Researcher: The target is a DUF3343 domain-containing protein from Eubacteriales: MAEETHTRRNFLRRDRENRCFMTFPNTTEAIKMEACCHAAGLPGRLVPVPGEITAGCGLAWMAERSWREEMEKLAENSRVIYEAVYEN

The starting binder is a nanobody: QVQLVESGGGLVQAGDSLRLSCAASGLTVSTYLMGWFRQAPGREREFVASITPAGVTIYGTDSVKGRFAISRDNAKNTMYLQMNSLKPEDTAVYYCAAKEVREGGSSERYWGQGTQVTVSS

Computed backbone of the complex, before any changes:
Amino acid sequence: MAEETHTRRNFLRRDRENRCFMTFPNTTEAIKMEACCHAAGLPGRLVPVPGEITAGCGLAWMAERSWREEMEKLAENSRVIYEAVYEN
Amino acid sequence: QVQLVESGGGLVQAGDSLRLSCAASGLTVSTYLMGWFRQAPGREREFVASITPAGVTIYGTDSVKGRFAISRDNAKNTMYLQMNSLKPEDTAVYYCAAKEVREGGSSERYWGQGTQVTVSS
């Protein structure tokens, strides 16, 4: 039990520690980002904003950290208004 | 075994054009995020452009977006960077890069060896 729990937490922790989160001033922009990423085929999904992050709305776009630059450039080119991008 | 081989670099004058090619083997360019990065001496490697599996292009700066065009030929498994109106500040080693697009967070990125582009004034 404990070893499996630690192994599962380590796996999930590495996964979570390799993420970035884009935050938005409102839900409309979060949904716009989702649509843009879907159309472009970029990985990621909308998730609840993690509790340690302050944001204008409760949704963030989450993807692996290595996608940060593509996310930012896509948002800018698509005129998605975002607040900030956080990395764990 | 994945290989990315860049070609098409060289020495040109300001205002000239060059077309870089990145021939890929061991992966399918249509299903990977394909991109170009560059590194000038003493500077950090910077993002130039990428093309997503869906064919959406993303550029690093407005200056590059107005002058450079990324494209691919899926039948030849090759990506291109057309560079027009070249400037001395475009002088760098240009690298082809590939990243598998998958859910579950693959962090693996493949790099080519690079091709030198030198733009003289």

Where do they meet?

Modeller: On a largely helical patch. All structures here are computed, so every effect on binding is a prediction, not a measurement. Numbering is sequential along each chain, without an antibody scheme.

The binder's CDR2 loop covers target Ala40, Lys73 and Leu74, while CDR1 and CDR3 converge on target Trp67. Acidic target residues Glu64, Glu69 and Glu70 also line the site. Each variant is compared with its parent, the best design so far.

Researcher: What does Lys99Glu + Ser106Pro do in CDR3?

Modeller: Lys99 rests on target Trp67, and Ser106 grazes target Glu64. The pair is predicted to destabilize the complex greatly. No reliable pose emerges, possibly because an acid replaces a base facing an acidic patch.

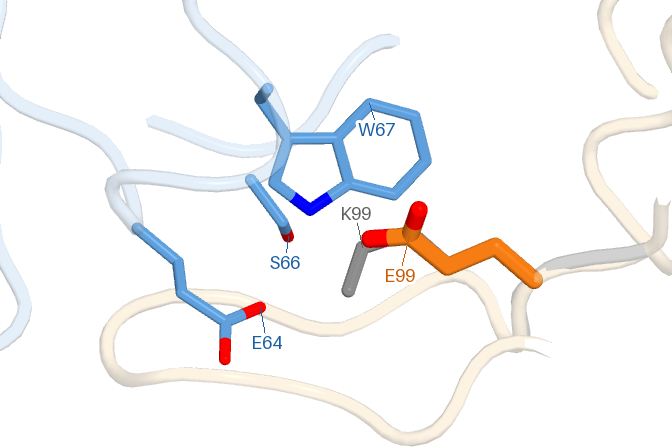
Lys99Glu is overlaid on the parent's pose, with the old side chain gray, the new one orange, and target Glu64, Ser66 and Trp67 blue. The close-ups each come from a single predicted structure, whose polar contacts are dashed; the text goes by what most predictions agree on, which may be fewer bonds.

Researcher: And Thr31Asn + Met34Pro + Ser106Pro?

Modeller: Thr31 and Met34, in CDR1, make no lasting target contact; Ser106 grazes target Glu64. This is a better predicted binder and becomes the parent. The CDR1 pair still lacks steady contacts, and Pro106 only brushes target Asn18 and Glu64. Binder Arg45 gains a salt bridge to target Glu69, which binder Phe47 leaves. Binder Pro53 settles against target Gly41 and Trp67, while binder Val101 leaves target Pro43. The loops may be adjusting, but no single mutation can be credited.

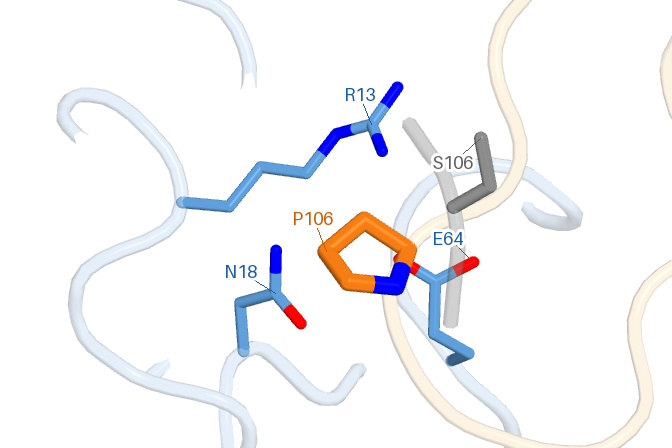
Ser106Pro appears near target Arg13, Asn18 and Glu64, with the old binder overlaid on the new pose.

Researcher: What about Thr52Trp + Val56Met + Glu108Gln?

Modeller: In CDR2, Thr52 hydrogen-bonds to the target Ala40 backbone and touches target Leu42, while Val56 leans on that alanine. Glu108, in CDR3, has no steady partner. The variant is predicted to be severely damaging. Its placement is uncertain; tryptophan may be too large here.

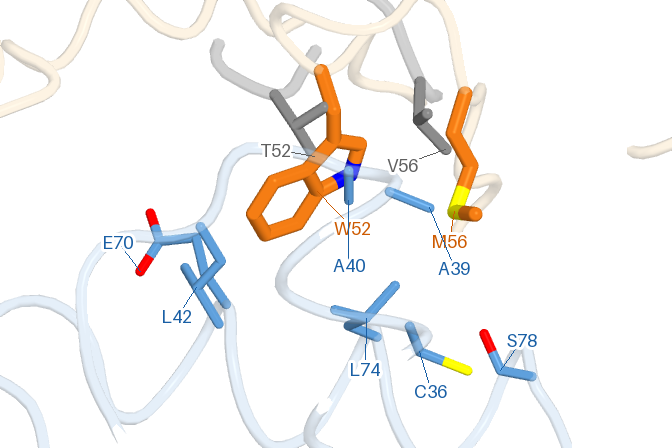
Thr52Trp + Val56Met is shown with target Ala39, Ala40, Leu42 and Leu74.

Researcher: Ser107Asp alone?

Modeller: The backbone of Ser107, in CDR3, hydrogen-bonds to target Glu64 and Ser66. Aspartate makes a far poorer predicted binder. It bonds to target Asn18 and touches Ser66, but sits close to Glu64, suggesting charge repulsion. The pose shifts, and binder Arg45 loses its salt bridge.

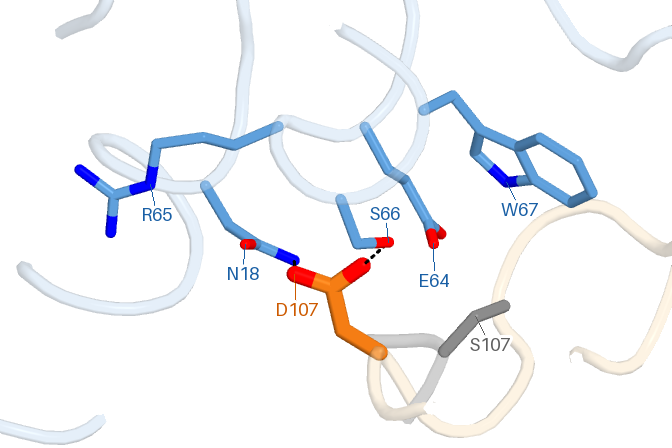
Ser107Asp is shown with target Asn18, Glu64 and Ser66.

Researcher: How about Thr52Asp + Ser107Asn?

Modeller: Thr52 bonds to target Ala40, and Ser107 to target Glu64 and Ser66. Replacing both is predicted to destabilize the complex sharply. No dependable pose remains; perhaps both sites need compact, neutral side chains.

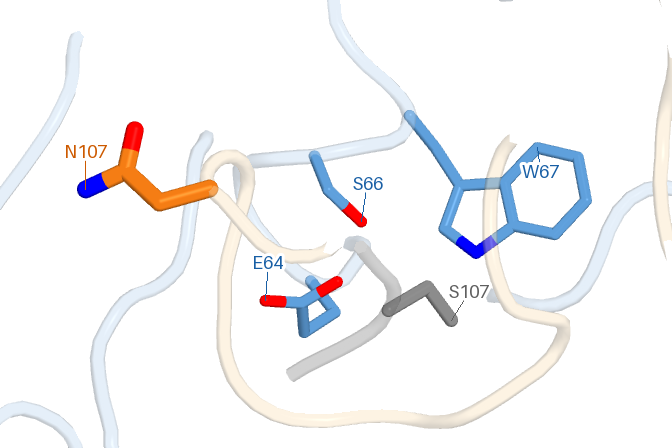
Ser107Asn is overlaid on the parent's pose beside target Glu64, Ser66 and Trp67.

Researcher: And Pro53Leu + Val56Ile + Thr57Phe, all in CDR2?

Modeller: Pro53 lies against target Gly41 and Trp67, Val56 meets target Ala40, and Thr57 skims target Asn77. The result is a much poorer predicted binder. Positions 56 and 57 keep their contacts, but Leu53 disengages, the pose shifts, and binder Ala54 loses its backbone bond to target Ala40. Proline's ring may hold this turn in shape.

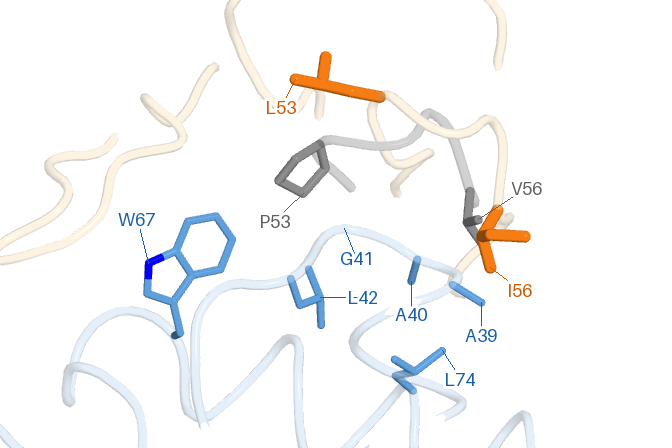
Pro53Leu + Val56Ile appears with target Ala40, Gly41 and Trp67.

Researcher: What happens with Val56Ile + Thr57Val + Arg109Asn?

Modeller: Besides those CDR2 contacts with target Ala40 and Asn77, this involves CDR3's Arg109, which forms salt bridges with target Glu69 and Glu70. It is predicted to be highly damaging. The binder cannot be placed reliably, plausibly because it loses a complementary charge.

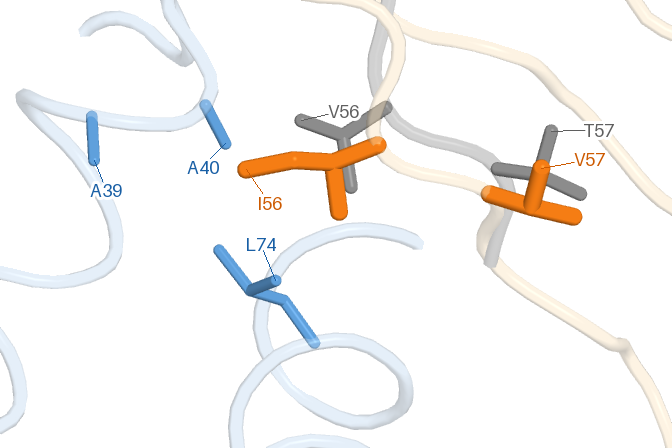
Val56Ile + Thr57Val appears with target Ala39, Ala40 and Leu74.

Researcher: Thr52Ala + Pro53Leu?

Modeller: These neighbours cover target Ala40, Gly41, Leu42 and Trp67. Changing them is predicted to destabilize the complex greatly, leaving no clear pose. Losing the hydroxyl, the rigid ring or both could be responsible.

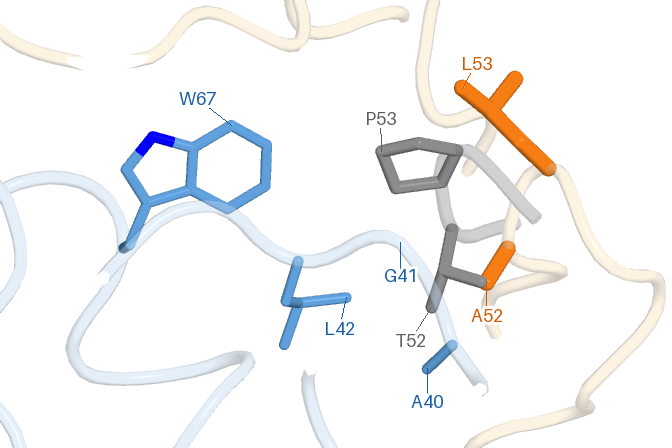
Thr52Ala + Pro53Leu is shown with target Ala40, Gly41, Leu42 and Trp67.

Researcher: What does Ile58Pro do?

Modeller: Ile58, in CDR2, nestles against Glu70, Lys73 and Leu74 on a target helix. Proline is predicted to be very damaging. Of these it reaches only Lys73, and salt bridges to target Glu69 and Arg79 disappear. Isoleucine probably fills a space that proline cannot.

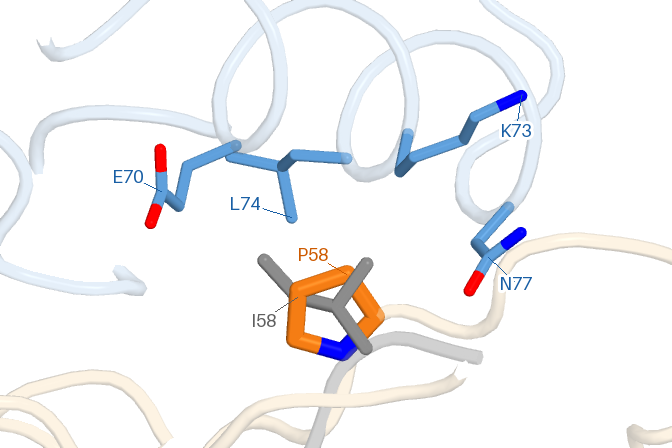
Ile58Pro is shown with target Glu70, Lys73, Leu74 and Asn77.

Researcher: And Thr52Ser + Glu108Ile?

Modeller: Thr52 bonds to target Ala40 and touches target Leu42; Glu108 has no steady partner. This pair is predicted to be advantageous and is carried forward. Ser52 keeps the hydrogen bond without the Leu42 contact, and Ile108 remains unengaged. Binder Lys99 loses packing against target Glu70, and binder Arg109 its bridge to target Glu69. A smaller hydroxyl residue or less negative charge might help, but the contacts do not settle it.

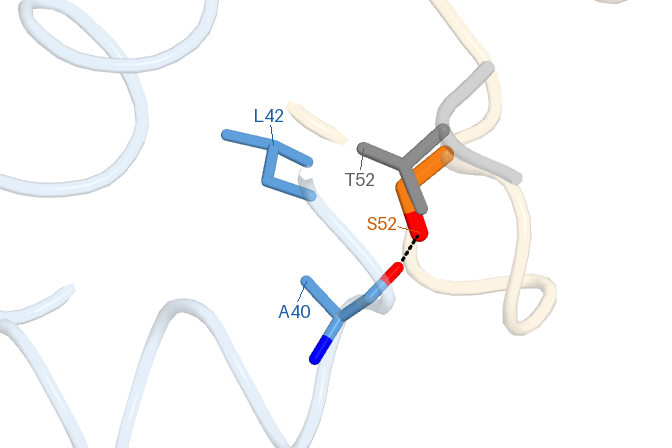
Thr52Ser appears with target Ala40 and Leu42.

Researcher: How about Val56Leu + Ile58Tyr + Pro106Arg?

Modeller: Val56 touches target Ala40, Ile58 the target helix, and Pro106 brushes target Asn18 and Glu64. This is a far poorer predicted binder, with no trustworthy pose. All three side chains grow, so crowding is plausible.

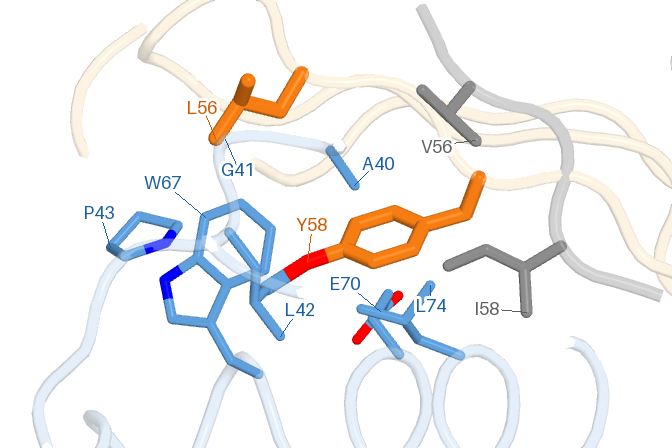
Val56Leu + Ile58Tyr appears with target Ala40, Trp67, Glu70 and Leu74.

Researcher: Ser52Asp by itself?

Modeller: Ser52 hydrogen-bonds to the target Ala40 backbone. The mutation is predicted to destabilize the complex severely, and the pose becomes uncertain. Charged aspartate cannot donate a side-chain hydrogen bond and is probably costly to bury here.

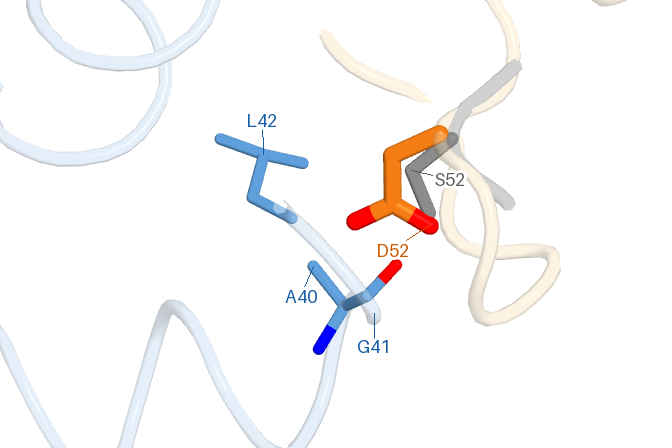
Ser52Asp is overlaid on the parent's pose beside target Ala40, Gly41 and Leu42.

Researcher: What about Ser50Leu + Pro53Thr + Gly105Asp?

Modeller: Ser50 in CDR2 skims target Glu70, Pro53 meets target Gly41 and Trp67, and Gly105 in CDR3 grazes target Glu64. Together the mutations are predicted to be highly damaging. No convincing pose emerges; added bulk, a looser turn or repulsion from Glu64 could each contribute.

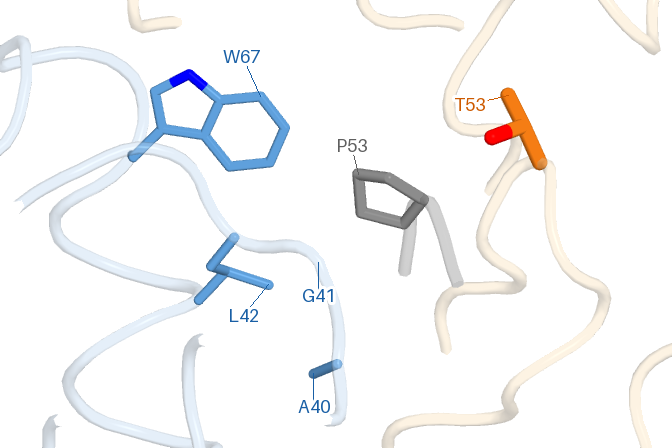
Pro53Thr is overlaid on the parent's pose beside target Gly41 and Trp67.

Researcher: And Ile58His + Tyr59Lys?

Modeller: Ile58 sits against the target helix, and the backbone of neighbouring Tyr59 bonds to target Asn77. The variant is a much poorer predicted binder. Its placement is unresolved, though polar histidine may suit target Leu74 less well than isoleucine does.

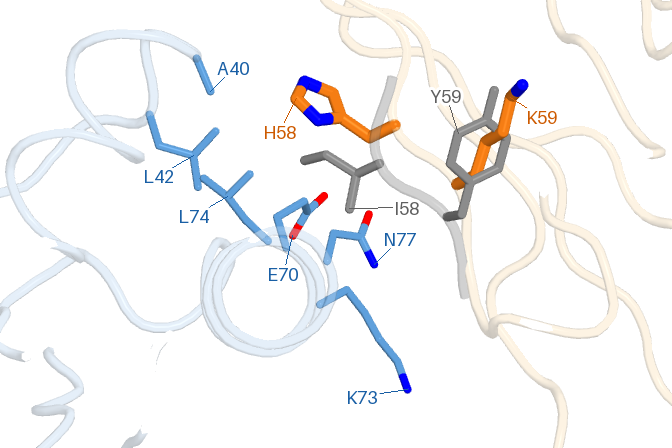
Ile58His + Tyr59Lys is overlaid on the parent's pose beside target Glu70, Lys73, Leu74 and Asn77.

Researcher: Tyr59Asp alone?

Modeller: Tyr59 contacts target Asn77 through its backbone. Aspartate is predicted to be very damaging. That hydrogen bond survives, so the contacts do not explain the result.

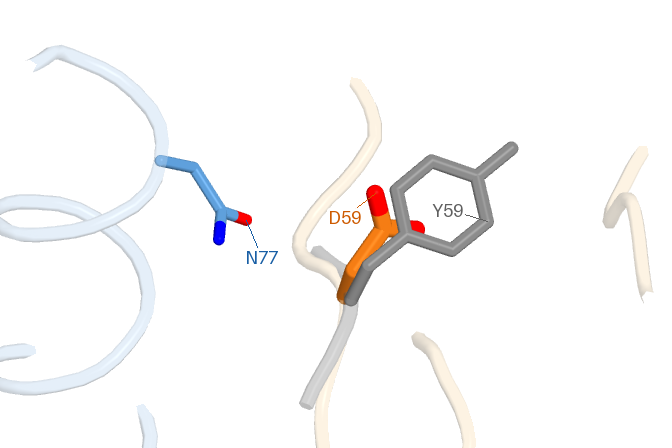
Tyr59Asp is shown with target Asn77.

Researcher: What does Lys99Tyr do?

Modeller: Lys99 now engages three target residues: Ser66 by a hydrogen bond to its backbone, Trp67 by packing and Glu70 by a salt bridge. Tyrosine is predicted to destabilize the complex greatly. As with glutamate, no reliable pose emerges, suggesting that lysine's slender chain and positive tip matter.

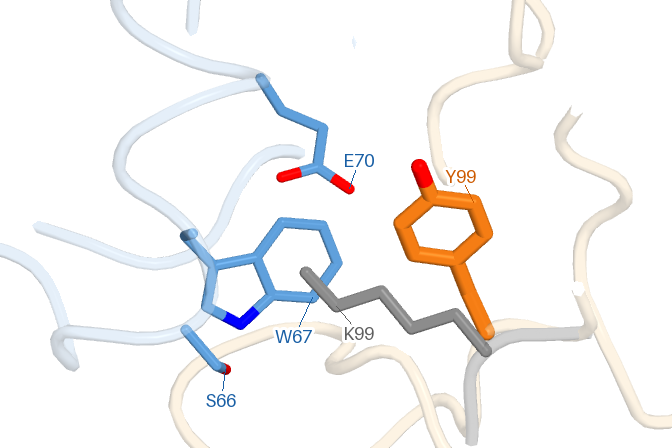
Lys99Tyr is overlaid on the parent's pose beside target Ser66, Trp67 and Glu70.

Researcher: And Pro106Ser?

Modeller: Pro106 only brushes target Asn18 and Glu64. Restoring serine is predicted to stabilize the complex, giving a new parent. Ser106 rests against target Glu64, the binder's Gly105 backbone bonds to target Trp67, and binder Ser107 adds a hydrogen bond to target Ser66 and contact with Trp67. A less constrained loop probably settles closer. The earlier gain may therefore have come from CDR1, though the background differs.

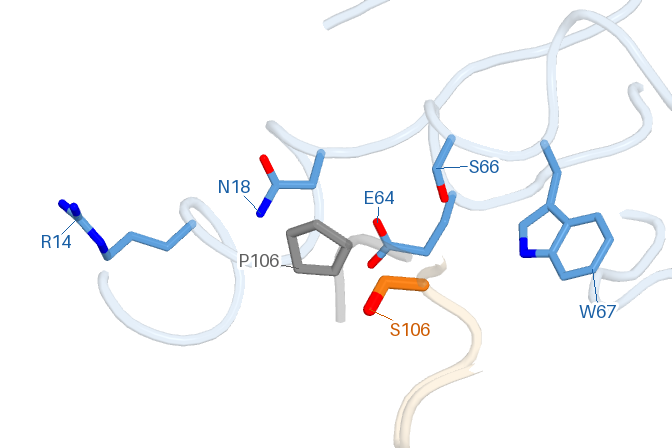
Pro106Ser appears with target Asn18, Glu64, Ser66 and Trp67.

Researcher: How about Leu33Val + Ser50Tyr + Pro53Glu?

Modeller: Leu33 in CDR1 and Pro53 both touch target Trp67, Pro53 also meets target Gly41, and Ser50 skims target Glu70. This is a far poorer predicted binder, without a clear pose. It may loosen the packing around Trp67 while crowding Glu70.

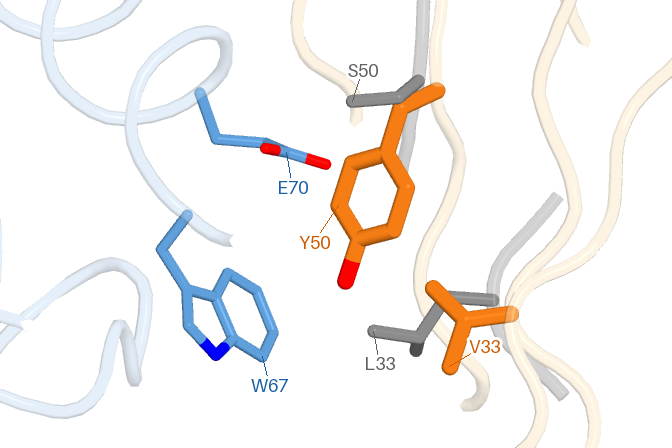
Leu33Val + Ser50Tyr is overlaid on the parent's pose beside target Trp67 and Glu70.

Researcher: Which design comes out best overall?

Modeller: The one carrying Thr31Asn + Met34Pro + Thr52Ser + Glu108Ile, a far better predicted binder than the start, with a confidently modelled interface: QVQLVESGGGLVQAGDSLRLSCAASGLTVSNYLPGWFRQAPGREREFVASISPAGVTIYGTDSVKGRFAISRDNAKNTMYLQMNSLKPEDTAVYYCAAKEVREGGSSIRYWGQGTQVTVSS

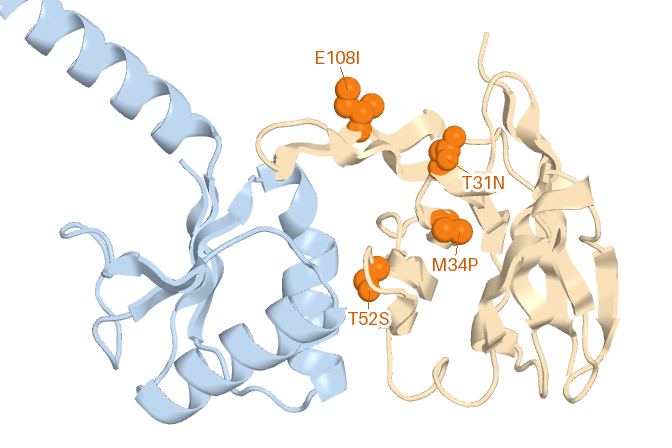
The final complex shows the target in pale blue, the binder in pale orange, and side chains differing from the start as orange spheres.

Researcher: So what does this target want from a binder?

Modeller: The predictions favor a compact CDR2: a small hydroxyl residue at 52 for the target Ala40 backbone, proline at 53, isoleucine at 58 against the target helix, and tyrosine at 59. Binder Leu33, Pro53, Lys99 and Val101 supply nonpolar surface around target Trp67.

They also favor positive residues, binder Arg45, Lys99 and Arg109, facing target Glu69 and Glu70, with binder Asp62 opposite target Arg79. Small residues at binder 105 to 107 fit against target Glu64, Ser66 and Trp67. Binder Asn31, Pro34 and Ile108 belong to the favored design, though their individual contributions are unknown.

The predictions argue most clearly against aspartate at binder 52, 59 or 107, proline at 58 and tyrosine at 99, and less strongly against proline at 106. Extra CDR2 bulk and replacing Pro53 also look unfavorable, but that evidence comes only from combined mutations.